The binder covers a mostly helical surface of its target, a PIN domain-containing protein from Pseudomonadota. Leucine, valine and alanine side chains form a nonpolar patch there, bordered by aspartates and glutamates.

Target sequence: MTRLVLLDANLLIGALDGEEGNAAHAASLSTFEALVADPDVKIAISPLIRYEVLRGMDEADVEAVNAVLNDMKEFEVRGQEAIRAAEVFRKALQTNVNLDKRKFDVFHCVCAEINDLEILSKDGDIAKIQELMKA

The binder is a 90-residue minibinder that meets this surface with its second and fourth helices.

Starting sequence: MKVVRKMEELAKEHEPKGRIYRRFLRLSKRVVKLIEKAKDEESREFYEDILQSFYEELKKAETTVDFGITVLRSPMKYLKEINEFQKAKQ

Structure prediction before any mutation:
């Protein structure tokens, strides 16, 4: 059974555009290589992840990076994602959890919930948002 | 290794200092290590064929953008083939 894994933008940036000698980027590349080597895994993205990756690329690299992102399974962000994300944000406000700097992370978690995707991230904020969504 | 030198020459023609060139070096070095550590001729030939196939794809690139696309796609194409080969040998 194919596992659909949503990769956060920082992991993709580190893998596709990482600097030599940067340990975090090397770790991102290793993680990416392990996923693409696994025949049971399909990498997922969203238009927001595509935006986050491309906005930081050198102009000369944009077309090539975008073509690689087109090889991944992209899940749309539509009204139902927005409605759910707004609900999650209201729940955070009601419980004094500050998500003002995590707006994209909320959408990534919602995308994963609606489409039954795994999220691969070392960011503890993803786990916190997912716990909030269970409530 | 002769094919690695040819690949490096192609990379210099398209992107002498680019980040994409460095990604190419990592994949090619990984495959070369697999060739060096291969314990039987079947495995060595498989990894050599991977490296040759990668070179042939790079050679087809007409523009720097095409070269970059080929380089960036290579992990998704070749690492899966390598993993499947290694699992089949277990």
């Amino acid at each position: 059974m194919t596992r659909l894994v949503l990769l956060d933008a920082n992991l993709l940036i580190g893998a596709l555009d990482g600097e030599e000698g940067n340990a975090a980027h090397a770790a991102s590349l290793s993680t990416f290589e392990a996923l693409v080597a696994d025949p049971d895994v399909k990498i997922a993205i969203s238009p927001l992840i595509r935006y986050e990756v491309l906005r930081g690329m050198d102009e000369a690299d944009v077309e090539a990076v975008n073509a690689v992102l087109n090889d991944m399974k992209e899940f749309e962000v539509r009204g139902q994602e927005a409605i759910r994300a707004a609900e999650v944000f209201r729940k955070a406000l009601q419980t004094n959890v500050n998500l003002d700097k995590r707006k994209f992370d909320v959408f990534h978690c919602v995308c994963a919930e609606i489409n039954d995707l795994e999220i691969l991230s070392k960011d503890g904020d993803i786990a916190k948002i997912q716990e909030l969504m269970k409530a | 290794m002769k094919v690695v030198r040819k690949m490096e020459e192609l990379a210099k023609e398209h992107e002498p200092k680019g980040r994409i060139y460095r990604r190419f070096l990592r994949l090619s070095k990984r495959v070369v290590k697999l060739i060096e550590k291969a314990k039987d001729e079947e495995s060595r030939e498989f990894y050599e064929d991977i490296l040759q196939s990668f070179y042939e794809e790079l050679k087809k690139a007409e523009t720097t953008v095409d070269f970059g696309i080929t380089v960036l796609r290579s992990p998704m194409k070749y690492l899966k083939e390598i993993n499947e080969f290694q699992k089949a040998k277990q």

Nothing here is measured in an experiment: all structures and binding effects are computed predictions. Each step mutates the current lead, the best binder up to that point.

Is a variant with aspartate in place of Arg23 worth pursuing for binding?

Result: No, it is predicted to bind worse. Arg23, in binder helix 2, hydrogen-bonds to the backbone of target Ala15, and the variant cannot be placed reliably. Aspartate cannot donate that bond, and its charge is probably unwelcome near target Asp17.

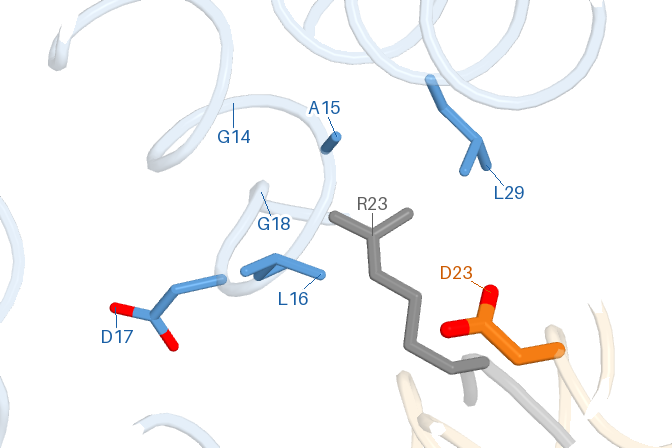
Aspartate in place of Arg23 near target Ala15, Leu16 and Asp17, with the old side chain gray, the new one orange and target residues blue. These views use one predicted model apiece and draw its polar contacts as dashes; the text follows the consensus of the predictions, so the two can differ.

If we put isoleucine in place of Val65 and leucine in place of Asn83, do we lose affinity?

Result: Yes, predicted affinity falls sharply. In binder helix 4, Val65 rests against target Glu63, while Asn83 hydrogen-bonds to the backbone of target Ala37. A leucine side chain cannot make that bond, but with no dependable model of the complex, neither mutation can be singled out.

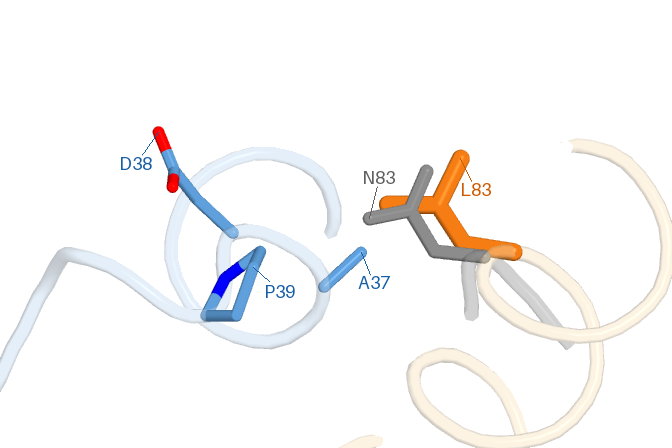
Leucine in place of Asn83, beside target Ala37, Asp38 and Pro39.

Would proline in place of Arg26 and tyrosine in place of Leu72 make the binder better?

Result: Probably not; it looks far worse in the prediction, and its placement is uncertain. Binder Arg26 touches target Leu29, and binder Leu72 nestles among target Ala64, Val65 and Val68. Proline may distort helix 2, and tyrosine may be too bulky for the leucine's niche.

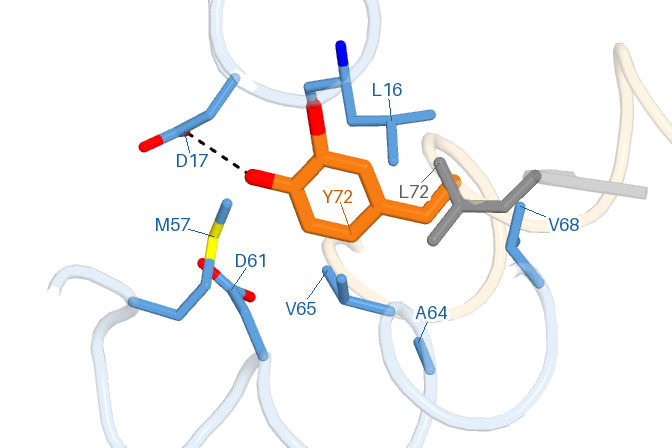
Tyrosine in place of Leu72, near target Ala64, Val65 and Val68.

With methionine in place of Arg23 and leucine in place of Met76, is the binder stronger or weaker than the current lead?

Result: Weaker, by prediction. Binder Met23 trades the backbone hydrogen bond for contact with target Leu16. In helix 4, Leu76 keeps target Val36 but no longer reaches target Asp71. Either loss could matter, and new contacts from binder Arg19 and Arg22 apparently do not compensate.

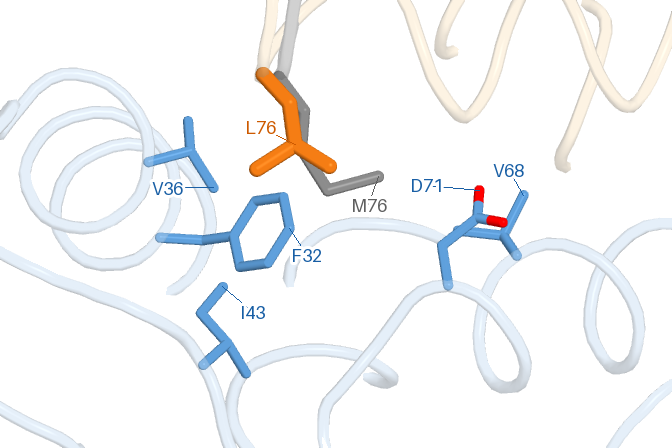
Leucine in place of Met76, near target Phe32, Val36 and Asp71.

Is there any binding benefit from serine in place of Lys17 and lysine in place of Gly18?

Result: Yes, a large predicted benefit, and both mutations enter the current lead. Neither original residue, where a loop leads into helix 2, holds a steady target contact. Binder Ser17 now hydrogen-bonds to target Asp61, while Lys18 stays free. Binder Arg19 shifts its packing from target Asp17 to Leu16, Met57 and Asp61. The pair may seat the start of the helix better, though their contributions cannot be separated.

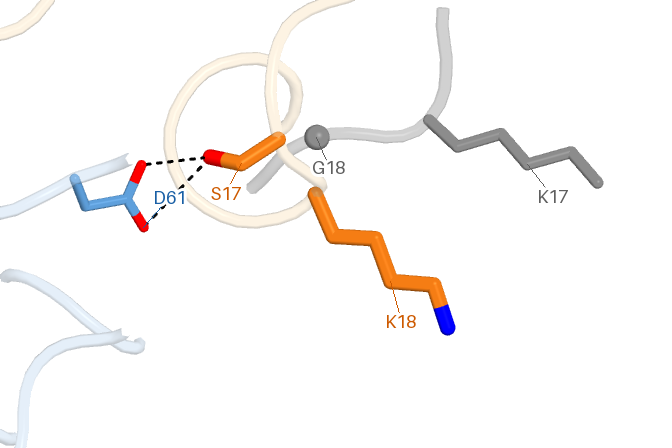
Serine in place of Lys17 and lysine in place of Gly18 near target Asp61, with the old binder laid onto the new pose.

Does a variant with alanine in place of Ser17 and glutamate in place of Arg23 bind less well than the current lead?

Result: Yes, far less well in the prediction, with no trustworthy bound arrangement. Alanine lacks the hydroxyl that bonds to target Asp61. Glutamate cannot replace the arginine's bonds to the backbone of target Ala15, Leu16 and Gly18 and, like aspartate earlier, may be repelled by this acidic region.

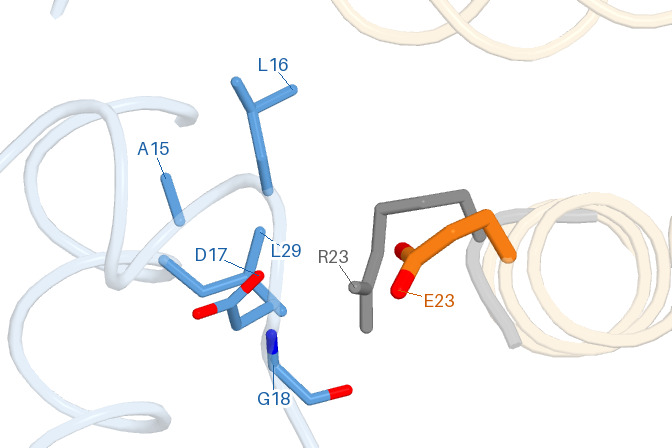
Glutamate in place of Arg23, laid onto the earlier design's pose near target Ala15, Leu16 and Gly18.

Is a variant with isoleucine in place of Arg23 and leucine in place of Glu48 worth pursuing?

Result: Not for binding, which is predicted to stay about the same, so the current lead stands. Binder Ile23 lies against target Leu16, and binder Arg26 leaves target Glu33 to bond with the backbone of target Ala15, perhaps offsetting the loss of Arg23's bonds. Position 48, in helix 3, has no lasting target contact either way.

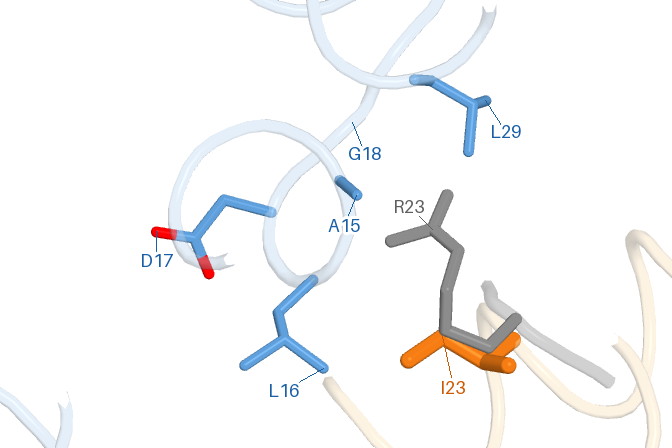
Isoleucine in place of Arg23, near target Ala15 and Leu16.

If we put arginine in place of Leu72 and glycine in place of Glu84, do we lose affinity?

Result: Yes, computed affinity drops steeply, and no clear binding mode emerges. Arginine probably forces a charge against nonpolar target Ala64, Val65 and Val68. Binder Glu84 only grazes target Pro39, but glycine could also loosen helix 4.

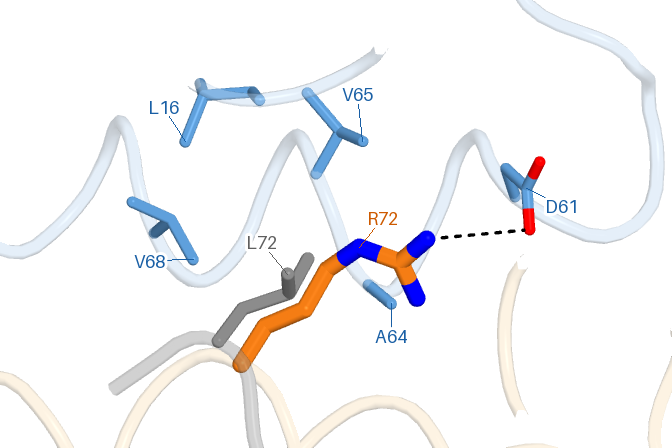
Arginine in place of Leu72, near target Ala64, Val65 and Val68.

Would tyrosine in place of Pro75 make the binder better?

Result: Probably, yes; predicted binding improves, and the mutation is kept. Binder Pro75 only brushes target Val36, whereas tyrosine lies against target Glu33 and hydrogen-bonds to it. Neighbouring binder Met76 also gains contact with target Phe32. The longer reach likely helps, and removing a proline may steady helix 4.

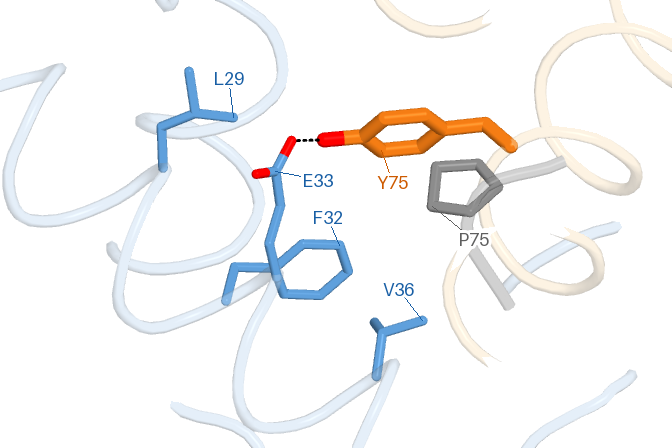
Tyrosine in place of Pro75, near target Phe32, Glu33 and Val36.

Which better describes a variant with histidine in place of Arg30 and proline in place of Met76: stronger than the current lead, or weaker?

Result: Much weaker, as modelled, and its position on the target is unresolved. Binder Arg30 forms a salt bridge with target Glu33, which the shorter, mostly neutral histidine is unlikely to keep. Binder Met76 covers target Phe32, Val36 and Val68; proline lacks that reach and may kink the helix.

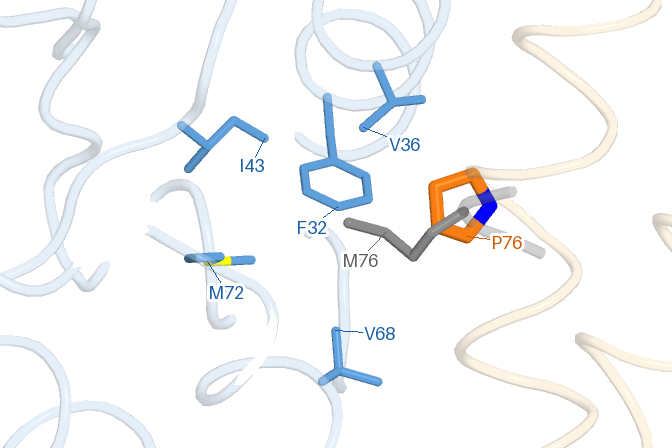
Proline in place of Met76, near target Phe32, Val36 and Val68.

Is there any binding benefit from isoleucine in place of both Arg23 and Glu84?

Result: Yes, a predicted benefit, and both are carried forward. Binder Ile23 keeps contact with target Leu16 while its neighbours take over the backbone hydrogen bonds: Arg22 to target Leu16, and Arg26 to target Ala15 and Gly18, at the cost of its salt bridge to target Glu33. Binder Ile84 touches target Pro39, as the glutamate does, and may suit that nonpolar ring better. The earlier neutral step with Ile23 points toward Ile84, but no variant isolates it.

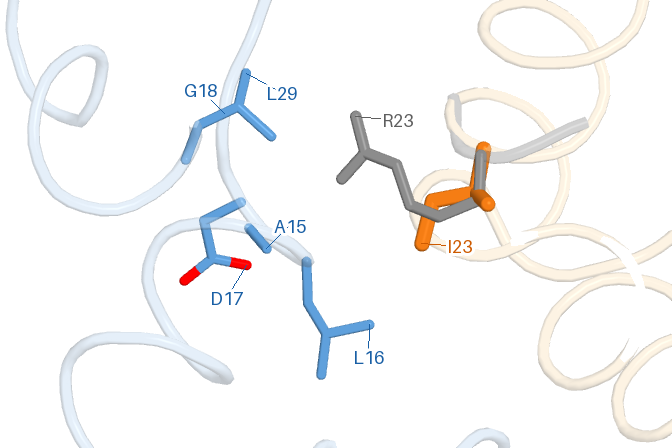
Isoleucine in place of Arg23, near target Ala15, Leu16 and Gly18.

Does a variant with histidine in place of Arg73 and methionine in place of Asn83 bind less well than the current lead?

Result: Yes, it is expected to bind less well. Binder His73 touches target Val68 and hydrogen-bonds to target Ala67 and Asp71, but the salt bridge to Asp71 is gone. Binder Met83 touches target Ala37 without bonding to its backbone. The lost polar interactions may outweigh the new ones.

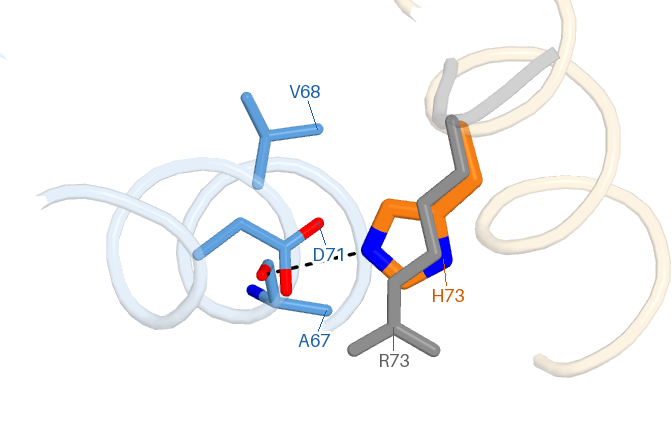
Histidine in place of Arg73, near target Ala67, Val68 and Asp71.

Is a variant with phenylalanine in place of Tyr75 and alanine in place of Met76 worth pursuing?

Result: No, its modelled binding is worse. Binder Phe75 still meets target Glu33 but has no hydroxyl to bond with it. Binder Ala76 keeps target Val36 and gives up target Phe32, Val68 and Met72. Both losses plausibly contribute.

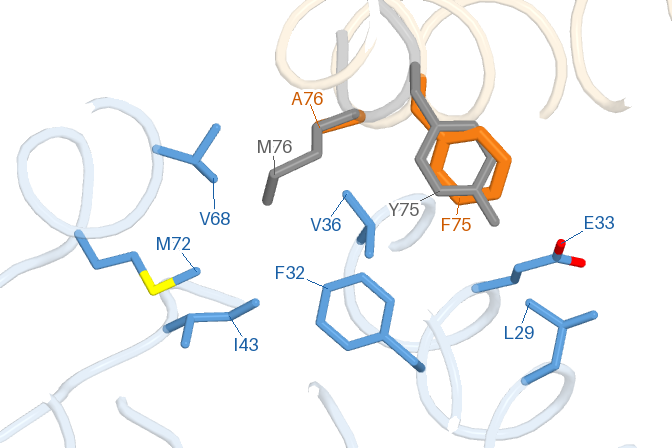
Phenylalanine in place of Tyr75 and alanine in place of Met76, near target Phe32, Glu33 and Val36.

If we put glutamate in place of Lys2 and aspartate in place of Glu57, do we lose affinity?

Result: No, predicted affinity is roughly kept, though the mutations are not adopted. These positions, in binder helices 1 and 3, make no steady target contact before or after. Binder Met76 loses touch with target Phe32 at no evident cost.

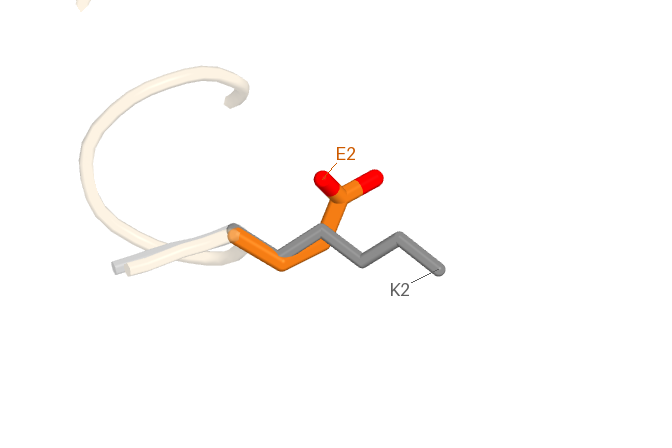
Glutamate in place of Lys2, with no target residue close enough to draw.

Would tyrosine in place of Arg22 and histidine in place of Arg26 make the binder better?

Result: Probably not; predicted binding looks worse. Binder Tyr22 touches target Gly18, and binder His26 hydrogen-bonds to target Glu33. However, the arginines' bonds to the backbone of target Ala15, Leu16 and Gly18 disappear, along with a salt bridge to target Glu19. Long, positive hydrogen-bond donors seem to suit this edge better than rings.

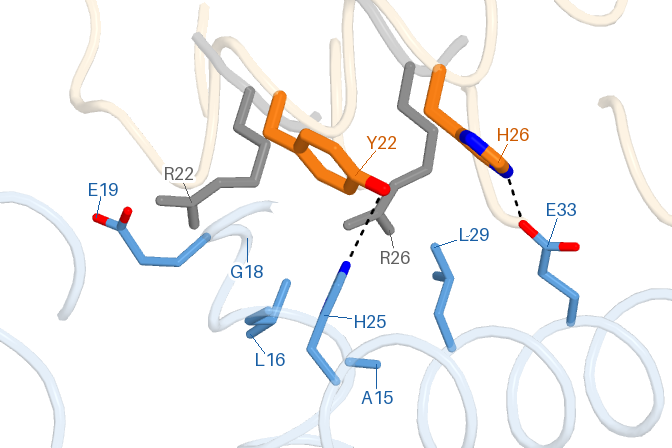
Tyrosine in place of Arg22 and histidine in place of Arg26, near target Gly18, Glu19 and Glu33.

With isoleucine in place of Met7 and lysine in place of Glu15, is the binder stronger or weaker than the current lead?

Result: Neither; it is predicted to bind about equally, and the current lead stays. These positions, in binder helix 1 and the following loop, do not steadily engage the target in either form.

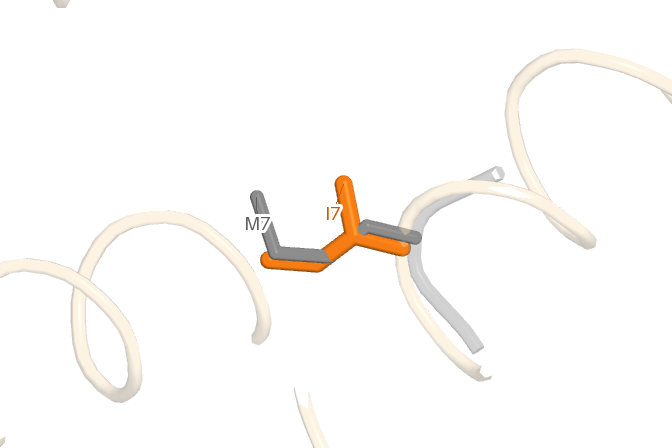
Isoleucine in place of Met7, with no target residue close enough to draw.

The best design overall carries Ser17, Lys18, Ile23, Tyr75 and Ile84, and is predicted to bind far better than the start.

Final sequence: MKVVRKMEELAKEHEPSKRIYRIFLRLSKRVVKLIEKAKDEESREFYEDILQSFYEELKKAETTVDFGITVLRSYMKYLKEINIFQKAKQ

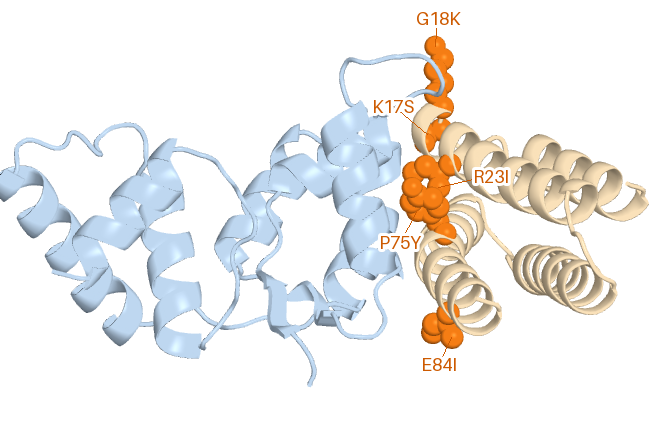
The final complex, with the target pale blue, the binder pale orange and side chains that differ from the start as orange spheres.

What does this target want from a binder? Along helix 4, the predictions favor nonpolar side chains that fit: Leu72 against target Ala64, Val65 and Val68, the long Met76 reaching target Phe32 and Val36, and possibly Ile84 on target Pro39. Around them they favor polar partners: Tyr75 and Arg30 for target Glu33, Arg73 for target Asp71, and Asn83 for the backbone of target Ala37.

At the acidic edge, they favor binder Ser17 together with Lys18, and arginines at 19, 22 and 26 for the target's carboxylates and backbone, with isoleucine acceptable at 23. They disfavor an acid at binder position 23. Judging from paired mutations, they also disfavor bulk or charge at 72, shorter side chains at 76, and prolines within the contacting helices.